Side-chain changes in an antibody Fv directed at ribonuclease Z

The target was ribonuclease Z from Flavobacteriia, represented by a sequence that may cover only one domain of the protein. The site was an acidic surface in the C-terminal part of that sequence, where helix, strand and loops placed hydrophobic side chains among the carboxylates.

Target sequence: MIIEKTDIATVIRNEKLSILDFFSNFSKNYAKFKNENLILDFSKSKGVDKENILLFLPIVKQHKNNGRSIVIILNEIEADNFPDEIIVVPTLVEGIDIIEMENIERDLGF

Starting antibody Fv: VH: QVQLQQSGPDVVRPGVSVKISCKGSGYTFTKHKMHWVKQSHAKSLEWIGVISPKNGKTKYNQKFKGKAAITVDKSSSTAYLELARLTSEDSAIYYCASFIPSKFKTYWGQGTSVTVSS VL: DIVLTQSPATLSVTPGDSVSLSCRASQTIRVSLHWYQQKSHESPRLLIKYATRRESGIPSRFSGSGSGTDFTLSINSVETEDFGMYFCQQPKGLEWTFGAGTKLELK

Predicted structure:
């Protein structure tokens, strides 16, 4: 897992792990990230399918209940295949845009 | 499938009010913002405002403050746009639209034509 | 507030021509720009999201480019079904901004 902090979110990238191995590592370390906006960047990940992404649903729900944003980056998957809680966008810039929108909504009480 | 179904066309006299409805289906209505957009004859689209159905909070384009009022009825999954003190400049097609982040897509209603006629 | 300026206002072409439509933002919006097509009596149809990403089901003859303040919608080999209005939109934050549109019409 490659970790980069930005003004808007912590970006956690997977380049070489399977999604299962990434999920295991992320889950073990989740307490460190629970109070931050998160971007899980799978743009360089191989063989990612819907069931792989659905593994994250419990953590996504927990993170959103904690009042923070979490967005997943995937280049080649249709976002309409997921539950409403899971936000998948194709690029990092789109992920940042979603989080900026959610920050504005939170700040204004929306 | 996500669908935004708007009320039918209205022909009204100057000085009265009109209320347009937009019923959302195929998604969780209360989780997603609803926008309203005006399109005059052969003119650009103008953003009117947005509402959060969860708590009823609104934000308006300054141009439409005092003209437009956006509300929701959560029990019927319906958003409303009310236009006050109509003039001929209010004659337009009005759209509801919602961005649904989990689908990474904006869905549009079919539009409601309002004609202000003397 | 962000202003989107589209040019030209009207573009008259023959089917098979390739064209470019311009949208300029008054300040940087990075890649937060969408392109819509609108035909008569229809609601807007999303073509391109985030400057370059073609929406599912949109023909490959449509492409978007640009970032920052200058954005282009390109149509390679226009077909008769492509005539209509084209709008750019900036969706950043809670409010939306639209360009005035470019009408693509038969010469």
């Amino acid at each position: 897992m490659i970790i980069e902090k930005t003004d808007i979110a912590t970006v956690i990238r997977n380049e070489k792990l399977s999604i299962l191995d990434f999920f295991s590592n992320f889950s073990k370390n989740y307490a460190k990230f629970k109070n931050e906006n998160l971007i899980l960047d799978f743009s360089k990940s191989k063989g990612v399918d819907k069931e792989n992404i659905l593994l994250f649903l419990p953590i996504v729900k927990q993170h959103k209940n904690n009042g923070r944003s979490i967005v997943i980056i995937l280049n080649e998957i249709e976002a309409d295949n997921f539950p409403d809680e899971i936000i998948v966008v194709p690029t990092l810039v789109e992920g940042i845009d979603i989080i900026e929108m959610e920050n504005i909504e939170r700040d204004l009480g929306f | 499938q996500v669908q935004l179904q708007q009320s039918g066309p209205d022909v009204v006299r100057p000085g009265v009010s009109v209320k347009i409805s937009c019923k959302g289906s195929g998604y969780t209505f209360t989780k997603h913002k609803m926008h309203w957009v005006k399109q005059s004859h052969a003119k650009s689209l103008e953003w009117i405002g947005v509402i959060s159905p969860k708590n009823g909070k609104t934000k308006y384009n300054q141009k439409f403050k005092g003209k437009a009022a956006i509300t929701v009825d959560k029990s019927s999954s319906t958003a409303y746009l009310e236009l006050a003190r109509l003039t001929s400049e209010d004659s337009a097609i009005y759209y509801c639209a919602s961005f649904i982040p989990s689908k990474f897509k904006t869905y549009w209603g079919q539009g409601t034509s309002v004609t202000v006629s003397s | 507030d962000i202003v989107l300026t589209q040019s030209p206002a009207t573009l008259s072409v023959t089917p098979g021509d390739s064209v470019s439509l311009s949208c300029r933002a008054s300040q940087t919006i990075r890649v937060s720009l969408h392109w819509y097509q609108q035909k008569s009596h229809e609601s807007p149809r999303l073509l391109i999201k985030y400057a370059t990403r073609r929406e599912s089901g949109i023909p490959s003859r449509f492409s978007g480019s640009g970032s920052g303040t200058d954005f282009t919608l390109s149509i390679n080999s226009v077909e008769t079904e492509d005539f209509g209005m084209y709008f750019c939109q900036q969706p950043k934050g809670l409010e939306w901004t639209f360009g005035a549109g470019t009408k693509l019409e038969l010469k």

Antibody residues are marked HC (heavy chain) or LC (light chain), and unmarked residues belong to the target. Numbering is sequential along each chain and follows no antibody scheme. The site ran from a loop containing Asp80, Asp84 and Glu85, through the strand from Ile87 to Val89 and the helical stretch from Val93 to Leu108, to the terminal Phe110. All structures and all shifts in binding described here were computed, and none was measured. Each variant was made from the working design, meaning the best design up to that point, and compared with it.

1. The change HC S102F, in CDR-H3, replaced a serine that lay against Asp84 and hydrogen-bonded to it. Predicted binding was essentially unaltered, and the starting sequence remained the working design. The phenylalanine still rested on Asp84 but could not form the hydrogen bond, and elsewhere HC–distant LC Leu94 lost contact with Glu105. The bond may have contributed little, or the larger surface of the ring may have made up for it.

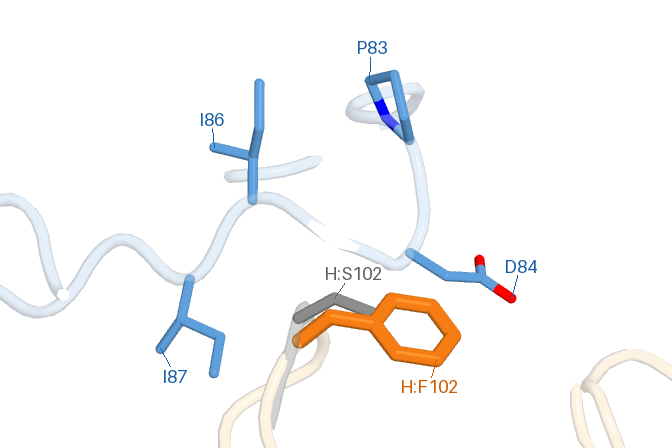
HC S102F is shown with the old side chain in gray, the new one in orange, and target residues Pro83, Asp84, Ile86 and Ile87 in blue. Here and below, any dashes link polar atoms that lie close in one sampled model; the text goes by what most predictions agree on, which may be fewer bonds.

2. In CDR-H2, HC K54Y exchanged a lysine that had no steady contact with the target. The modelled interaction became neither stronger nor weaker, so the lysine stayed. Tyrosine found no lasting partner either, which probably explains why trading a charge for an aromatic ring mattered so little.

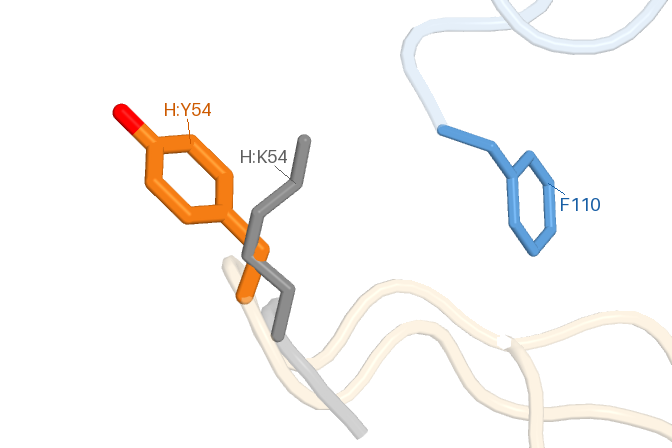
HC K54Y is shown with target Phe110.

3. HC V50Y enlarged a CDR-H2 valine that only grazed Phe110. This change was predicted to impair binding and was discarded. The tyrosine made fuller contact with Phe110, and LC Lys92 gained a salt bridge to Glu100, so the contacts alone did not explain the result. One possibility is that the bulky ring crowded its neighbours or buried its hydroxyl without a partner.

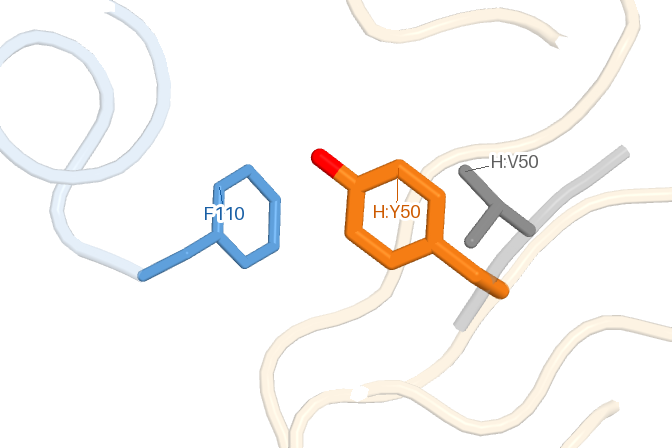
The change HC V50Y is drawn beside target Phe110.

4. LC K92D reversed the charge of a CDR-L3 lysine that had no stable target partner in the working design. No appreciable difference in binding was predicted, and the change was not kept. The aspartate likewise made no steady contact, while LC Leu94 parted from Glu105. The added negative charge presumably sat too far from the acidic helix to carry much penalty.

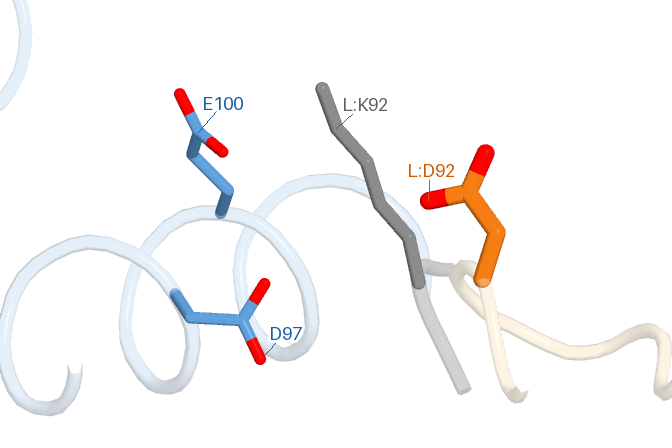
LC K92D appears with target Asp97 and Glu100.

5. The threonine replaced in HC T28I, in CDR-H1, had formed a hydrogen bond with Asp84. The modelled interaction held at about the same strength, and threonine was retained. Isoleucine, which is also β-branched but has no hydroxyl, merely brushed Asp84. This suggested that the hydrogen bond was worth little, as is common where water can take the place of a polar partner.

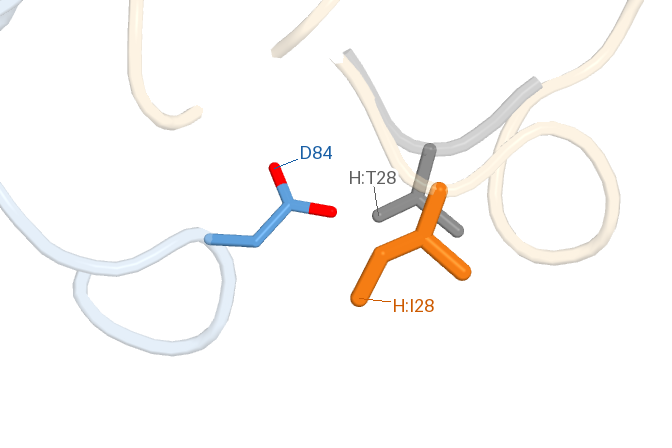
HC T28I is shown next to target Asp84.

6. LC S32N put an amide in place of a CDR-L1 serine that hydrogen-bonded to Asp97. The variant was level with the working design in predicted binding and was set aside. Asparagine made only glancing contact with Asp97; elsewhere, LC Lys92 formed a salt bridge with Glu100 and LC Leu94 lost touch with Glu105. These shifts may have cancelled, or each may have been minor.

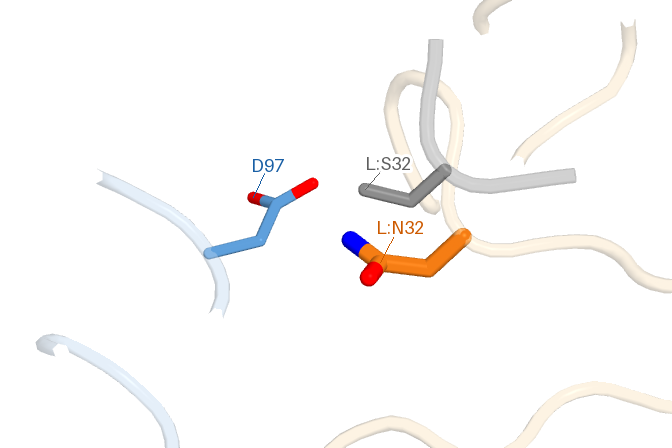
The change LC S32N is drawn with target Asp97.

7. HC P101K replaced a CDR-H3 proline that rested against Ile87 on the target's strand. The modelled interaction got stronger, and this variant became the working design. Lysine preserved the contact with Ile87, lay along Glu102, and formed salt bridges with Glu102 and Glu105. Its likely advantage was that the methylene groups could stand in for the proline ring while the charged tip reached the carboxylates of the helix.

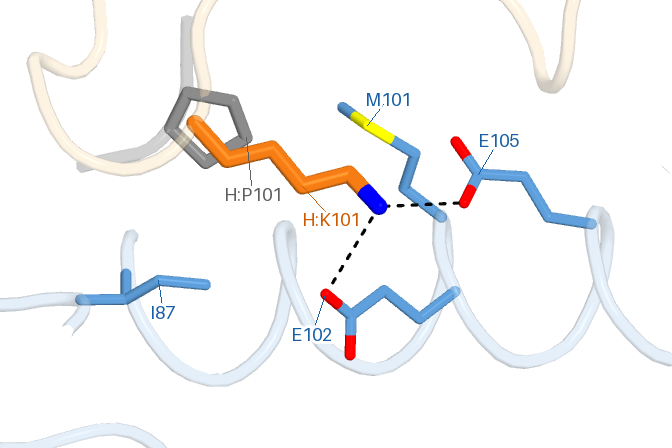
HC P101K is shown among target Ile87, Met101, Glu102 and Glu105.

8. Further along CDR-H3, HC T106V substituted a nonpolar residue of similar shape for a threonine with no steady target contact. Binding was predicted to stay much as it was, and the change was not carried forward. Valine did not engage the target either. In the other chain, LC Arg30 gained a salt bridge to Asp97, LC Lys92 settled against Glu100 and paired with its charge, and LC Tyr50 lost a hydrogen bond to Asp97, apparently with little net effect.

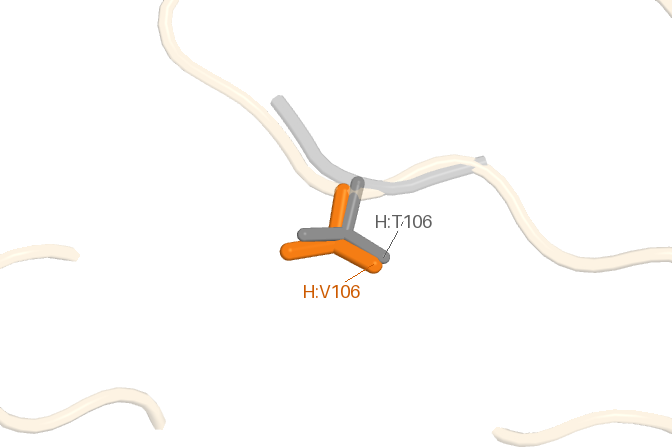
HC T106V is shown with no target residue near enough to be drawn.

9. HC K33L removed the charge from a CDR-H1 lysine that lay against Glu105 and Phe110 and formed a salt bridge with Glu105. The change was predicted to improve binding, and it joined HC P101K in the working design. Leucine stayed in contact with Glu105 and Phe110 but gave up the salt bridge. With HC Lys101 already paired to Glu105, another lysine there may have been redundant and costly to strip of water, whereas leucine offered a nonpolar surface suited to the ring of Phe110.

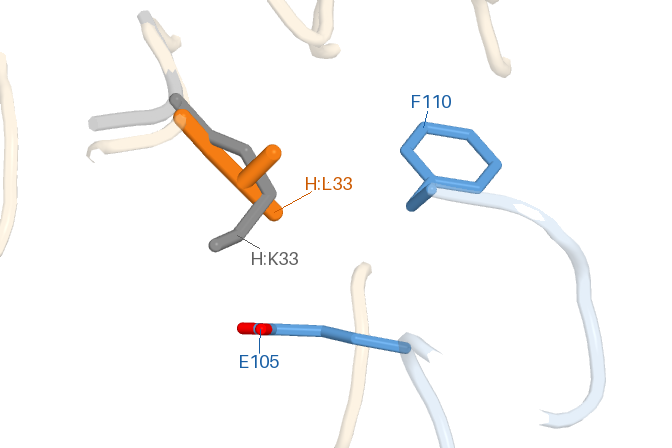
HC K33L appears beside target Glu105 and Phe110.

10. LC S32M introduced a long, nonpolar side chain where the CDR-L1 serine hydrogen-bonded to Asp97. The strength of the modelled interaction hardly moved, so serine remained. Methionine leaned on Asp97 without the hydrogen bond. Taken with the asparagine variant, this implied a tolerant position at which that bond was dispensable.

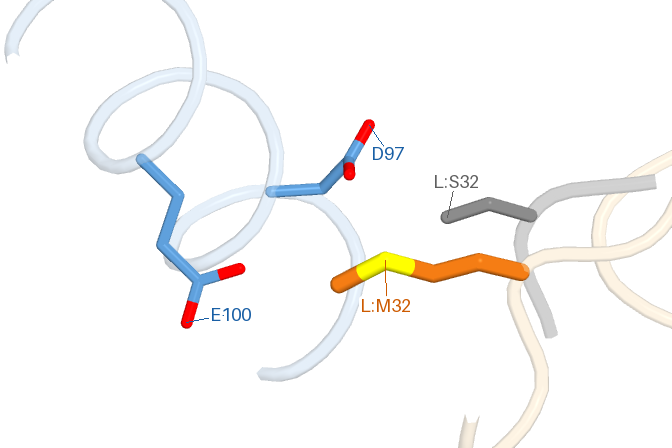
LC S32M is drawn with target Asp97 and Glu100.

11. In HC S52L, leucine took the place of a CDR-H2 serine that sat against Phe110. The modelled interaction became far weaker, and the variant was rejected. Leucine also touched Phe110, so no lost contact accounted for so large an effect. A plausible reading is that the space beside the ring admitted only a small residue, and that a branched side chain disturbed the fit of the target's terminus against CDR-H2.

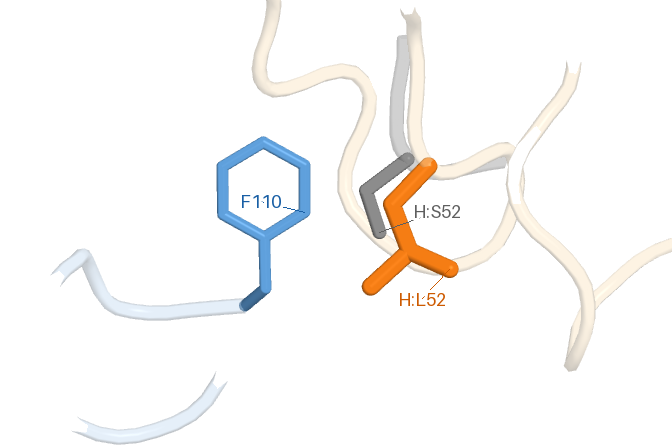
HC S52L is shown alongside target Phe110.

12. HC Y107F removed the hydroxyl from a CDR-H3 tyrosine that was in marginal contact with Asp80. The prediction showed no real gain or loss of binding, and the working design kept its tyrosine. Phenylalanine had no steady contact with the target, which suggested that the light touch on Asp80 had been incidental.

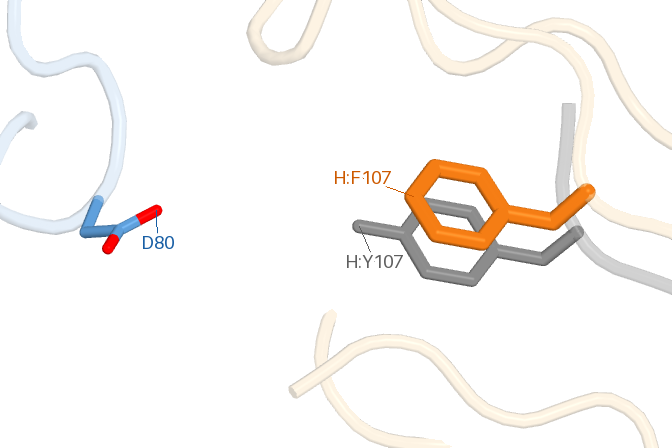
The change HC Y107F is drawn with target Asp80.

13. LC S32N was made again, now alongside HC K33L+P101K, with the serine still hydrogen-bonded to Asp97 beforehand. As before, predicted binding was about the same and the change was dropped. Asparagine again only skimmed Asp97, so the tolerance of this position did not seem to depend on the changes in the heavy chain.

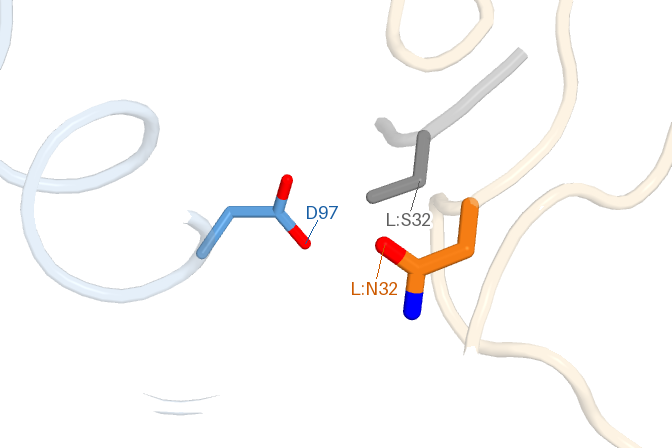
LC S32N appears next to target Asp97.

14. HC K101P restored the original CDR-H3 proline, replacing the lysine that touched Ile87 and Glu102 and formed salt bridges with Glu102 and Glu105. The reversion was predicted to impair binding, and lysine was kept. Proline contacted only Ile87, although HC Phe104 gained a contact with Pro90. The result supported the inference that the salt bridges underlay the benefit of lysine, particularly as HC Leu33 could offer Glu105 no countercharge.

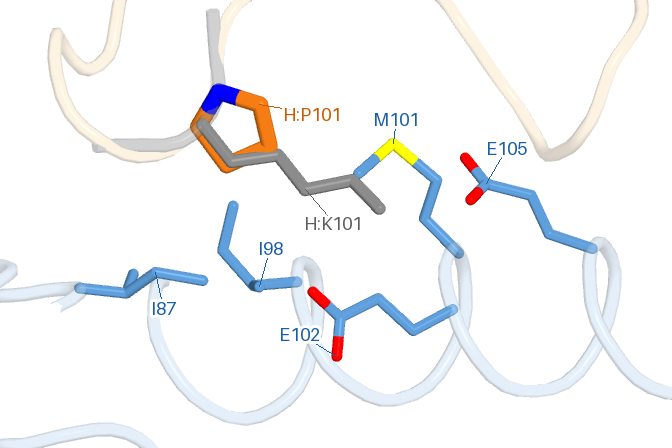
HC K101P is shown with target Ile87, Ile98, Met101, Glu102 and Glu105.

15. HC F104N placed a small polar residue where a CDR-H3 phenylalanine had lain across Val89, Glu94 and Ile98. A stronger modelled interaction resulted, and the variant became the working design. Asparagine gave up Ile98, remained against Val89 and donated a hydrogen bond to Glu94. The aromatic ring had probably shielded that carboxylate from water without satisfying it, whereas the amide supplied a polar partner.

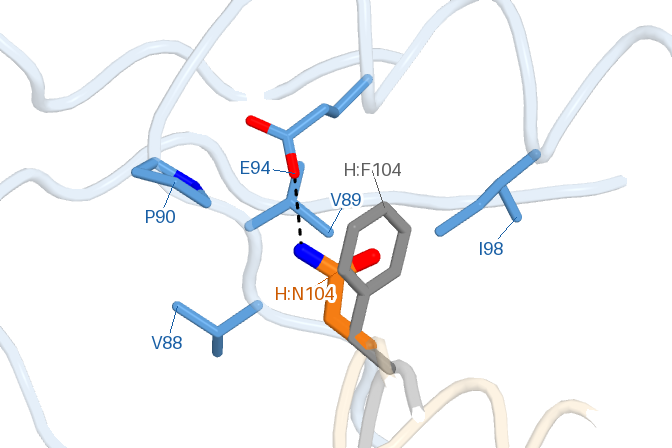
HC F104N is drawn among target Val88, Val89, Pro90, Glu94 and Ile98.

16. LC R30L replaced a CDR-L1 arginine that formed a salt bridge with Glu100. The change was predicted neither to improve nor to impair binding appreciably, and arginine was retained. Leucine made no lasting contact with the target. The lost salt bridge may have been exposed to solvent, where opposite charges gain little by pairing.

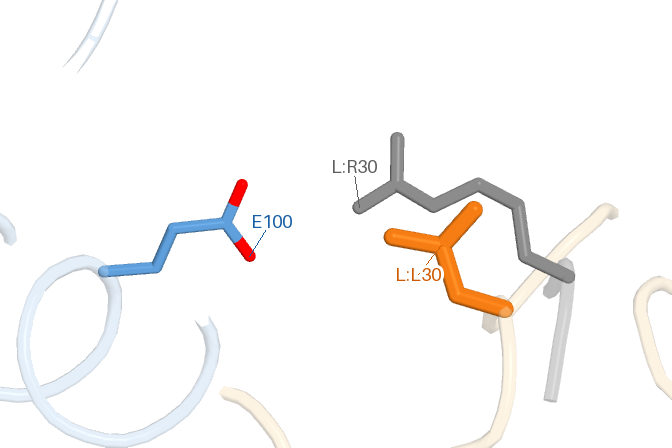
LC R30L is shown beside target Glu100.

The best design overall carried HC K33L+P101K+F104N with an unchanged light chain. Its modelled interaction was far stronger than that of the starting design, and its interface was predicted with confidence.

Final sequence: VH: QVQLQQSGPDVVRPGVSVKISCKGSGYTFTKHLMHWVKQSHAKSLEWIGVISPKNGKTKYNQKFKGKAAITVDKSSSTAYLELARLTSEDSAIYYCASFIKSKNKTYWGQGTSVTVSS VL: DIVLTQSPATLSVTPGDSVSLSCRASQTIRVSLHWYQQKSHESPRLLIKYATRRESGIPSRFSGSGSGTDFTLSINSVETEDFGMYFCQQPKGLEWTFGAGTKLELK

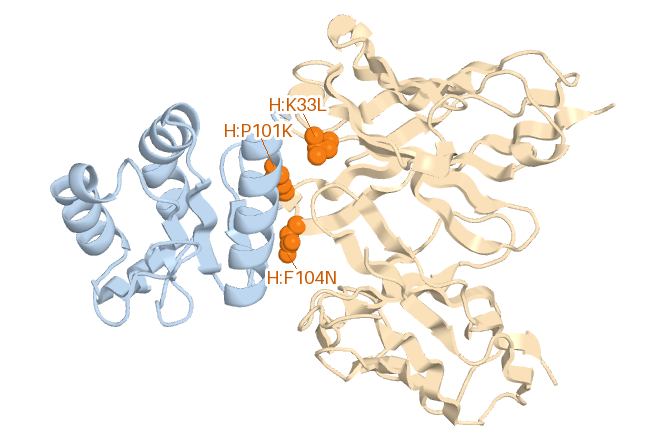
The whole final complex is shown with the target in pale blue, the antibody in pale orange, and the side chains that differ from the start as orange spheres.

Taken together, the predictions favoured an interface carried by CDR-H3 and by the residues surrounding Phe110. At HC position 101 they favoured a long, positively charged side chain able to touch Ile87 while reaching Glu102 and Glu105. With that lysine present, leucine was preferred at HC position 33, against Glu105 and Phe110. At HC position 104, a compact hydrogen-bond donor to Glu94 was preferred to an aromatic ring.

Other contacts in the final model were never varied, so their individual worth remained unknown. HC Phe99 covered Ile98 and Met101, and LC Leu94 met Ile104, Leu108 and Phe110. HC Asn55, HC Lys57 and HC Lys103 hydrogen-bonded to the target backbone, LC Tyr50 hydrogen-bonded to Asp97, and salt bridges joined HC Lys31 to Glu85 and LC Arg53 to Glu94.

The predictions were largely indifferent to the changes tried at HC positions 28, 54, 102, 106 and 107 and LC positions 30, 32 and 92, even where a polar contact was lost. Despite the acidity of the site, the placement of positive charge appeared to matter more than its amount. The predictions disfavoured a return to proline at HC position 101 and added bulk in CDR-H2 against Phe110, preferring valine to tyrosine at HC position 50 and, most strongly, the small serine to leucine at HC position 52.